The binder covers a largely hydrophobic surface on an ArsR/SmtB family transcription factor from Alphaproteobacteria, formed mainly by helices near the two ends of the target's chain. All structures and outcomes here are computed predictions, and none comes from a laboratory assay.

Target sequence: MSIEDQYDALFKALGHRVRRRLLDLLRSGPQTTGHLCEAMHELDRCTVMQHLRVLERAGLVVVERRGRERWNHFDALPIHDLLYRAVAN

Starting binder, a 68-residue minibinder: QNRPPATAEEKNELQDLLLRLRDAREAGTEESRAEVRSLQRQIFEKVGRMNLSDQKKASIMALVRLLQ

Predicted complex (target, then binder):
């Protein structure tokens, strides 16, 4: 995967306000999918999970299983990598 | 615009601020949270003064805002 493809994938993942809102909720610590669904009460669970899967594929969300719960963690490393490259060019 | 392009020195300084922001976020202490806020302000000010396209400025600032 080229660097430009990585940029495109990350920008696509961040290019939706719902996904940026989900990352804002995760900024202060991990959250269960159930908690995220409650916070995004205007969306159904299936829609929230679709957005979380996009973030997971982009490397911005890492899922940890604790029993029957799925805990979502914000991983900011791809954003830092993108910023370093954007500034360099 | 007819402003000179962003210099290598300006780019290096911005990259240094971004590295310091990453380290402060990872530390996760009360002192480092104040540093995160200070670094974000410094980054916004520096980006605003650099001769970058409006779109690039907006993209950098939006990404930095996610790193609080």
């Amino acid at each position: 995967m080229s660097i430009e493809d990585q940029y495109d994938a990350l920008f696509k993942a961040l290019g939706h306000r719902v996904r940026r809102r989900l990352l804002d909720l995760l900024r202060s610590g991990p959250q269960t999918t159930g908690h995220l669904c409650e916070a995004m009460h205007e969306l159904d669970r299936c829609t929230v999970m679709q957005h979380l899967r996009v973030l997971e594929r982009a490397g911005l969300v890492v899922v940890e299983r604790r029993g029957r719960e799925r805990w979502n963690h914000f991983d900011a490393l791809p954003i830092h990598d993108l910023l370093y490259r954007a500034v360099a060019n | 615009q007819n402003r000179p392009p962003a210099t290598a020195e300006e780019k290096n300084e911005l990259q240094d601020l971004l590295l310091r922001l990453r380290d402060a976020r990872e530390a996760g202490t009360e002192e480092s949270r104040a540093e995160v806020r200070s670094l974000q302000r410094q980054i916004f000010e520096k980006v605003g003064r650099m001769n970058l396209s409006d779109q690039k400025k907006a993209s950098i600032m939006a990404l930095v805002r996610l790193l609080q």

The binder meets this surface with its first and third helices. Mutations always refer to the binder, and each candidate is built from and compared with the best design so far, initially the starting sequence.

Do p.Arg22Leu, p.Lys56Gln and p.Gln68Tyr weaken predicted binding? Yes, greatly. Before the change, Arg22 in the first helix rests on target His80, Lys56 in the third hydrogen-bonds to the backbone of target Ala86 and Asn89, and terminal Gln68 grazes target Arg27. The candidate has no reliable placement. Losing lysine's reach and charge may matter, but the three effects cannot be separated.

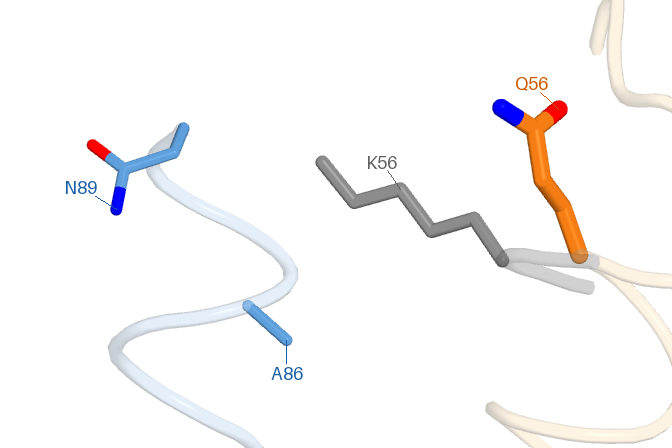
p.Lys56Gln is overlaid on the earlier pose near target Ala86 and Asn89, with the old side chain gray, the new one orange and target residues blue. Here and below, any dashes link polar atoms that lie close in one sampled model; the text counts only contacts that most of the models share.

True or false: do p.Lys11Thr, p.Arg22Phe and p.Leu67Ser strengthen predicted binding? False; it becomes far weaker, with no dependable pose. Lys11, in the first helix, only brushes the target's C-terminus, whereas Leu67, ending the third, lies against target Ile79 and His80. Small, polar serine probably cannot replace that packing, and rigid phenylalanine may fit His80 poorly.

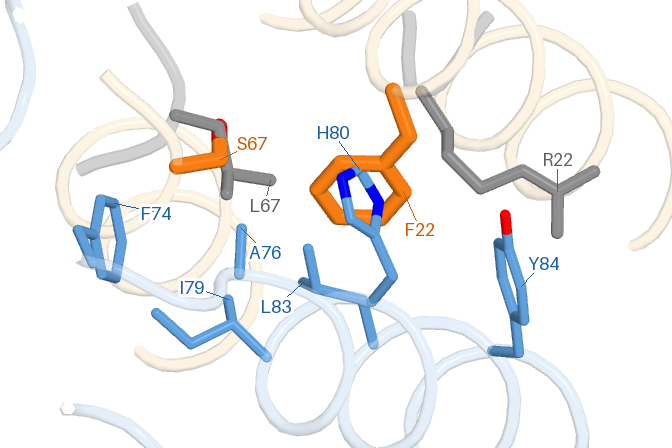
p.Arg22Phe and p.Leu67Ser are overlaid on the earlier pose near target Ile79, His80 and Tyr84.

Relative to the best design so far, would p.Arg65Asp and p.Leu66Met favor binding? No; the prediction is about the same, and neither is kept. In the third helix, position 65 skims target Arg27 with either charge. Met66 trades leucine's contacts with target Leu14 and Ile79 for target Leu23 and a backbone hydrogen bond to Arg27, apparently an even exchange.

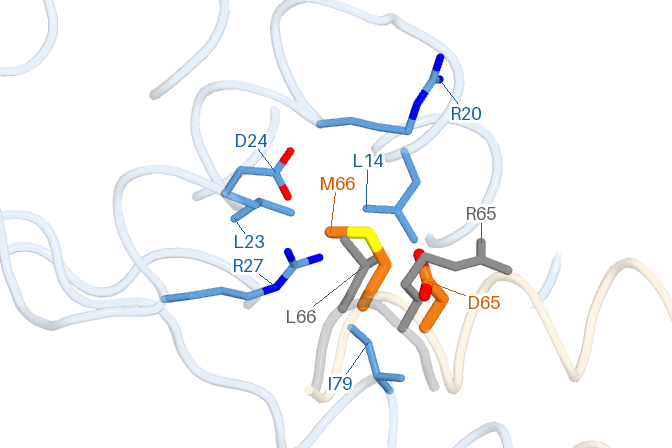
p.Leu66Met and p.Arg65Asp are shown with target Leu14, Leu23, Arg27 and Ile79.

Is the candidate with p.Ile60Glu and p.Gln68Asp expected to be a weaker binder? Yes, much weaker. Ile60, in the third helix, sits against target Leu83, while Gln68 hardly participates. No trustworthy pose emerges, plausibly because burying glutamate's charge against a leucine is costly.

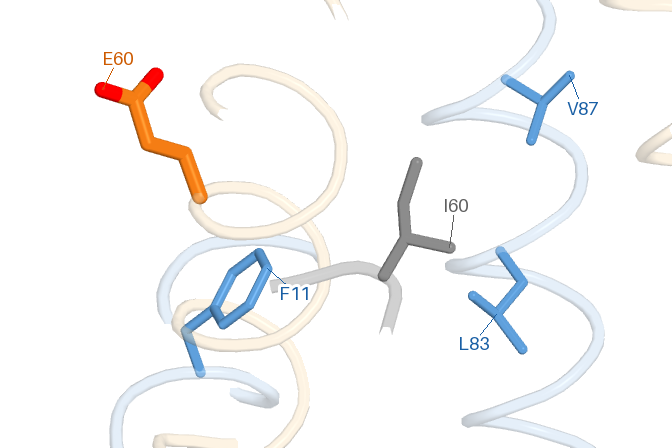
p.Ile60Glu is overlaid on the earlier pose beside target Phe11, Leu83 and Val87.

True or false: do p.Lys56Arg and p.Ile60Val improve modelled binding? False; it weakens sharply, and the binder's placement becomes uncertain. Both mutations are conservative, yet arginine presents a different shape to the backbone of target Ala86 and Asn89, and valine offers target Leu83 one carbon fewer. Either could upset a close fit.

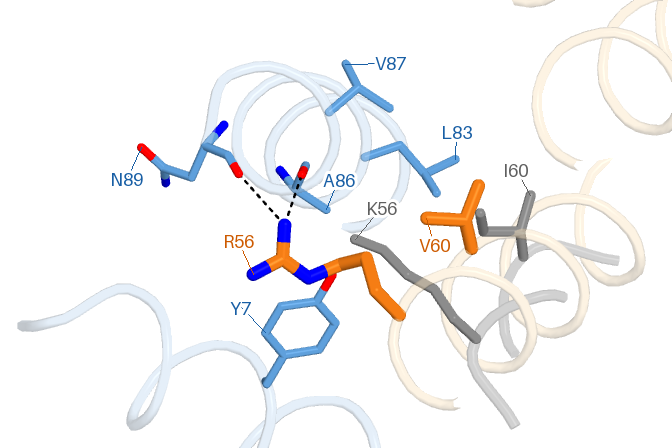
p.Lys56Arg and p.Ile60Val are shown with target Leu83, Ala86 and Asn89.

Would p.Leu19Arg and p.Arg22Lys favor binding over the best design so far? Yes, the prediction improves, and both first-helix mutations are carried forward. Leu19 lies against target Tyr84, which Arg19 only grazes, while Lys22 retains the contact with target His80. Long, charged side chains may suit this edge of the interface, but the contacts do not explain the gain.

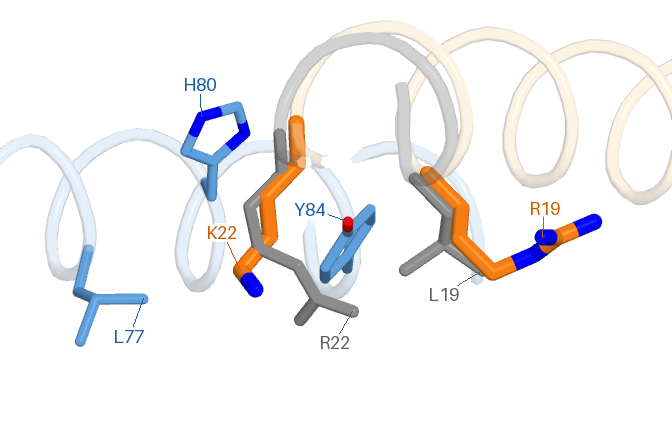
p.Arg22Lys and p.Leu19Arg are shown with target Leu77, His80 and Tyr84.

Do p.Lys22Glu and p.Leu66Ile make a weaker predicted binder? Not weaker, just about equivalent, so Lys22 and Leu66 stay. Glu22 still meets target His80 and hydrogen-bonds to target Tyr84. Ile66 preserves packing on target Leu14 and Ile79 and adds a backbone hydrogen bond to target Arg27. These gains may be offset elsewhere, as binder Gln15 loses its bond to Tyr84's backbone.

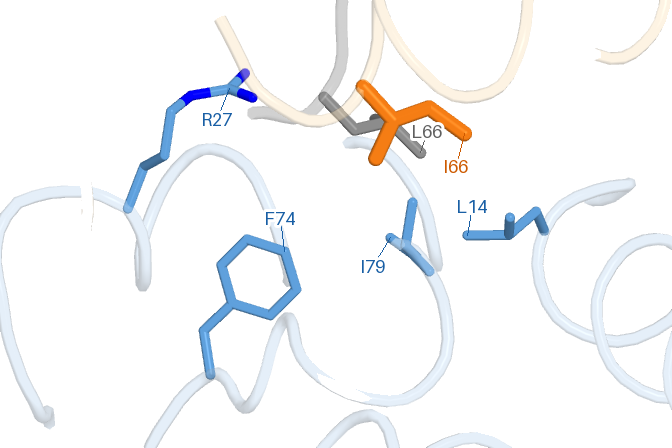
p.Leu66Ile is shown with target Leu14, Arg27 and Ile79.

True or false: are p.Asn12Asp, p.Ser59Gly and p.Leu63Ala predicted to strengthen binding? False; it gets weaker. Position 12, in the first helix, makes no lasting contact either way. In the third, Leu63 nestles among target Tyr7, Phe11, Ile79, Leu82 and Leu83, but alanine reaches only Leu83. Gly59 also loosens serine's contact with Tyr7 and Phe11. Together they probably leave this hydrophobic patch underfilled.

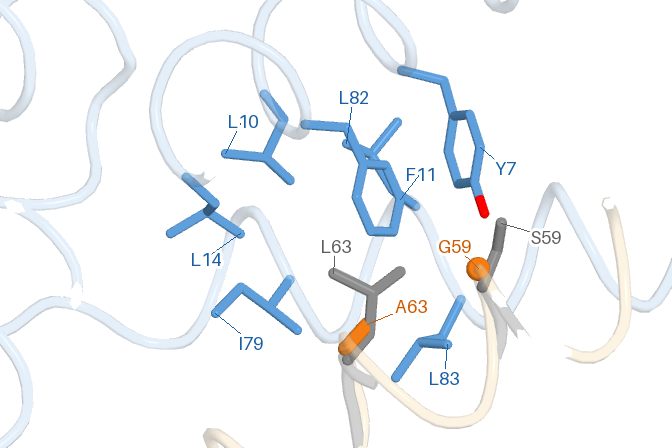
p.Leu63Ala and p.Ser59Gly are shown with target Tyr7, Phe11, Ile79, Leu82 and Leu83.

Compared with the best design so far, would p.Leu67Pro and p.Gln68Met favor binding? No; they are predicted to disfavor it strongly, leaving no credible pose. Proline removes the leucine covering target Ile79 and His80 and, lacking a backbone amide hydrogen, may distort the helix end. Gln68 has little contact to lose.

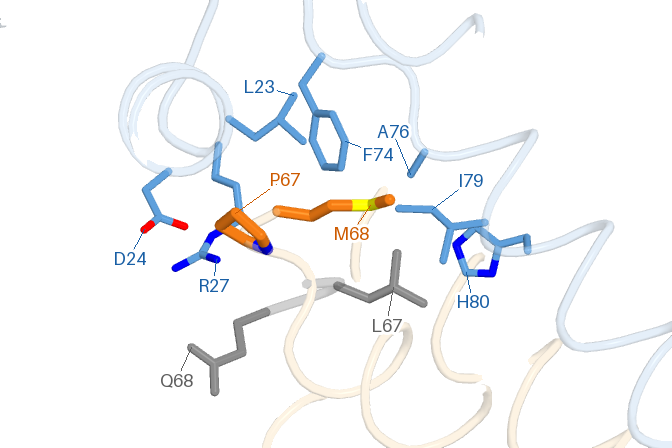
p.Leu67Pro and p.Gln68Met are overlaid on the earlier pose near target Arg27, Ile79 and His80.

Do p.Leu18Val, p.Ile60Val and p.Leu67Thr weaken computed binding? Yes, by a wide margin, and no placement is convincing. Leu18, in the first helix, touches target Leu83 and Tyr84, Ile60 shares Leu83, and Leu67 covers target Ile79 and His80. All three replacements are smaller and branch next to the backbone, which may compromise both packing and helix stability.

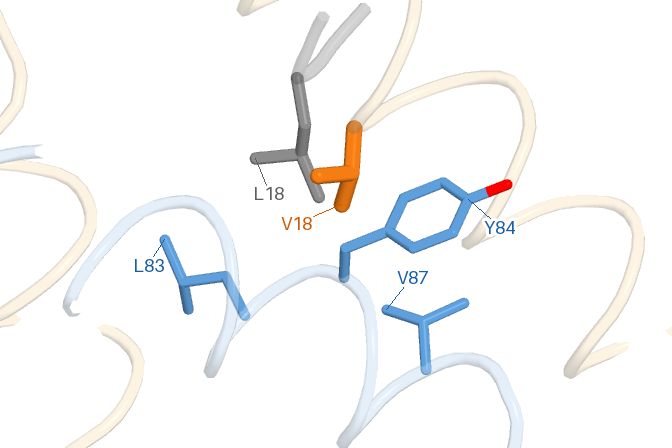
p.Leu18Val is shown with target Leu83, Tyr84 and Val87.

True or false: do p.Lys22Asn and p.Arg65Leu raise predicted affinity? False; it falls steeply. Asn22 still touches target His80, and neither residue at 65 holds a persistent contact. Target Tyr84 merely swaps packing with binder Leu18 for binder Gln15. These small shifts do not account for so large a drop.

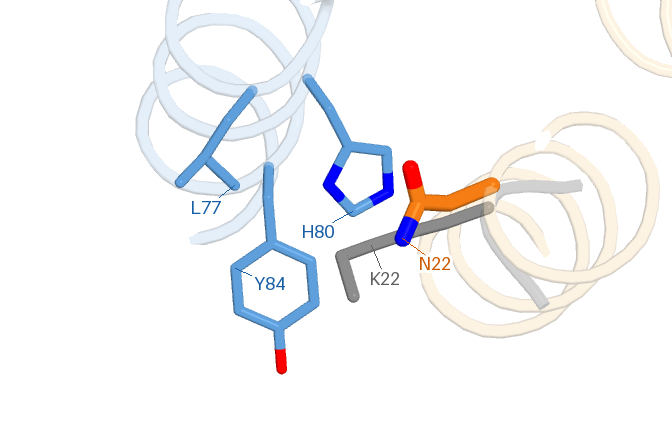
p.Lys22Asn is shown with target Leu77, His80 and Tyr84.

Would p.Lys11Tyr, p.Gln15Glu and p.Leu63Ala favor binding relative to the best design so far? No; the prediction is far worse, without a reliable pose. Lys11 and Gln15, in the first helix, lie against target Val87, and Gln15 hydrogen-bonds to target Tyr84's backbone. Charged glutamate cannot donate such a bond, which may compound the lost hydrophobic bulk at 63.

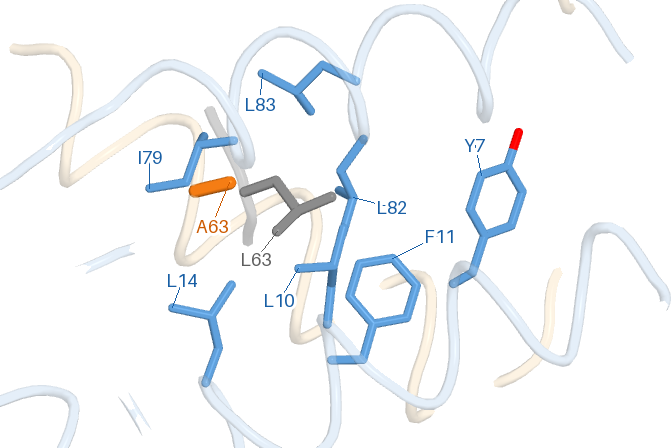
p.Leu63Ala is shown with target Phe11, Ile79, Leu82 and Leu83.

Is the binder with p.Leu52Trp and p.Ser59Asp expected to be weaker? Not weaker; stronger, in fact, and both mutations are kept. Leu52, in the loop before the third helix, makes no lasting contact, but tryptophan's broad ring reaches target Val87. Asp59 maintains serine's contacts with target Tyr7 and Phe11, and binder Ile60 gains target Ala86. Added hydrophobic coverage is a plausible cause, though neither mutation is tested alone.

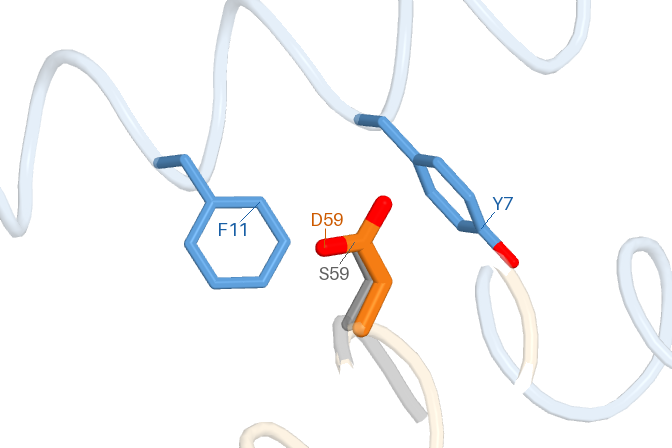
p.Ser59Asp is shown with target Tyr7 and Phe11.

True or false: do p.Lys11Leu, p.Gln15Leu and p.Val64Arg strengthen modelled binding? False; it is far weaker, and the pose is uncertain. Lys11 only skirts the target's tail here, but leucine at 15 cannot make glutamine's hydrogen bond to target Tyr84. In the third helix, a bulky cation replaces the valine against target Leu83, probably a poor match.

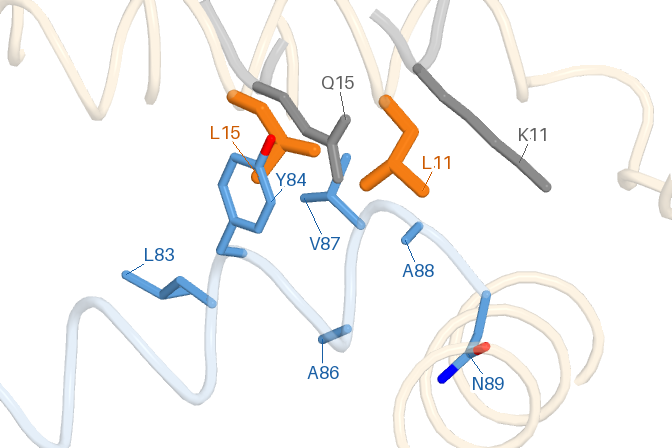
p.Gln15Leu and p.Lys11Leu are overlaid on the earlier pose near target Tyr84, Val87 and Asn89.

Against the best design so far, would p.Trp52Gln, p.Ile60Tyr and p.Ala62Trp favor binding? No; predicted binding suffers greatly. Gln52 gives up target Val87. In the third helix, Tyr60 adds target Tyr7 and Leu82, and Trp62 extends from target Phe11 to Leu14 and Arg20. However, binder Gln15 and Lys56 lose their hydrogen bonds to the target backbone, suggesting that the large rings push the binder out of register.

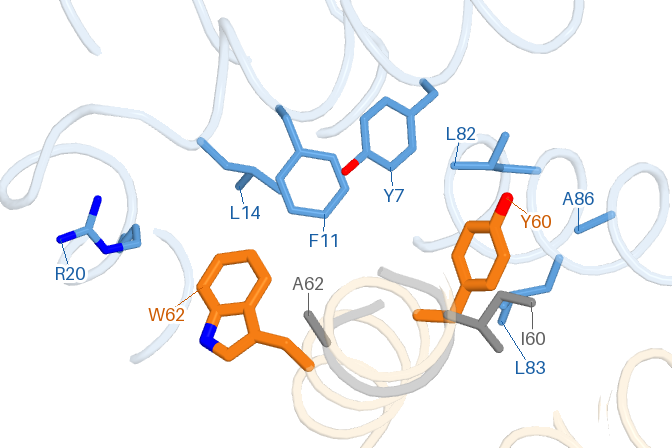
p.Ile60Tyr and p.Ala62Trp are shown with target Tyr7, Phe11, Leu14, Arg20 and Leu83.

Do p.Gln1His, p.Leu18Ala and p.Ala62Met weaken predicted binding? No, they strengthen it, and all three are retained. The N-terminal residue stays uninvolved, and Ala18 keeps target Leu83 while releasing Tyr84. Met62 reaches beyond target Phe11 to Leu14 and Arg20, as tryptophan does, but the backbone hydrogen bonds survive. Binder Ile60 shifts from target Leu83 to Val87. Methionine's flexibility may allow extra packing without crowding, although its contribution is not isolated.

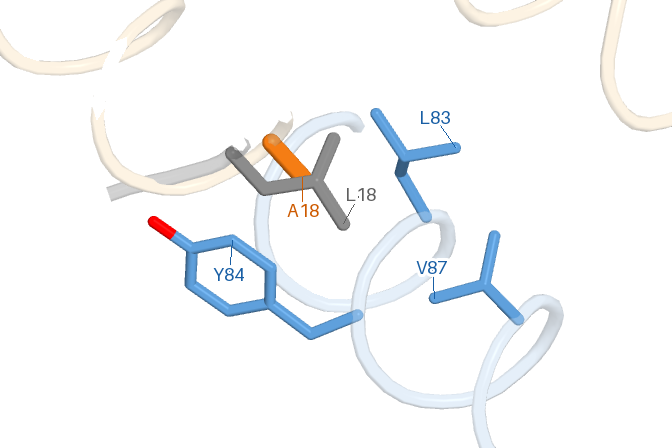
p.Leu18Ala is shown with target Leu83, Tyr84 and Val87.

This candidate is the best overall, with a confidently modelled interface and far better predicted binding than the start. It carries p.Gln1His, p.Leu18Ala, p.Leu19Arg, p.Arg22Lys, p.Leu52Trp, p.Ser59Asp and p.Ala62Met.

Final binder: HNRPPATAEEKNELQDLARRLKDAREAGTEESRAEVRSLQRQIFEKVGRMNWSDQKKADIMMLVRLLQ

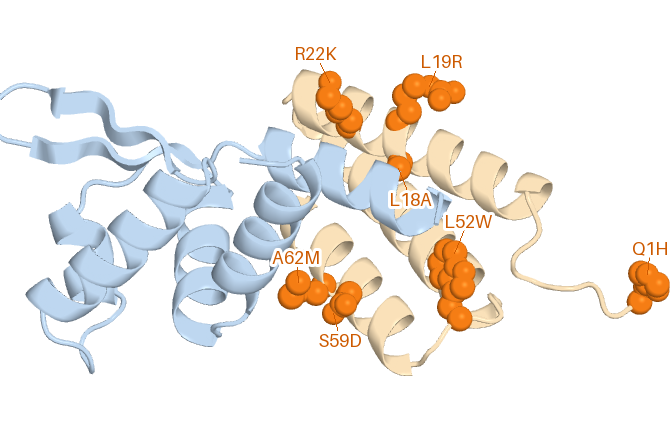
The final complex shows the target in pale blue, the binder in pale orange and side chains that differ from the start as orange spheres.

The predictions favor an aliphatic face on the binder's third helix: Leu63 among target Phe11, Ile79, Leu82 and Leu83; Ile60 on target Ala86 and Val87; Val64 on target Leu83; and Leu67 on target Ile79 and His80. Binder Met62 and Trp52 extend this coverage, while position 66 accepts leucine, isoleucine or methionine. At the polar rim, they favor binder Gln15 and Lys56 hydrogen-bonding to the backbone of the target's C-terminal stretch, and a long, charged side chain at 22 beside target His80. Binder Arg65 ends up in a salt bridge with target Asp24, though close to the like charge of target Arg20.

Because mutations come in groups, the cautions are inferences. The predictions argue against shrinking binder positions 60, 63 or 67, placing charge at 60 or 64, crowding 60 and 62 with aromatic rings together, or replacing the hydrogen-bond donors at 15 and 56.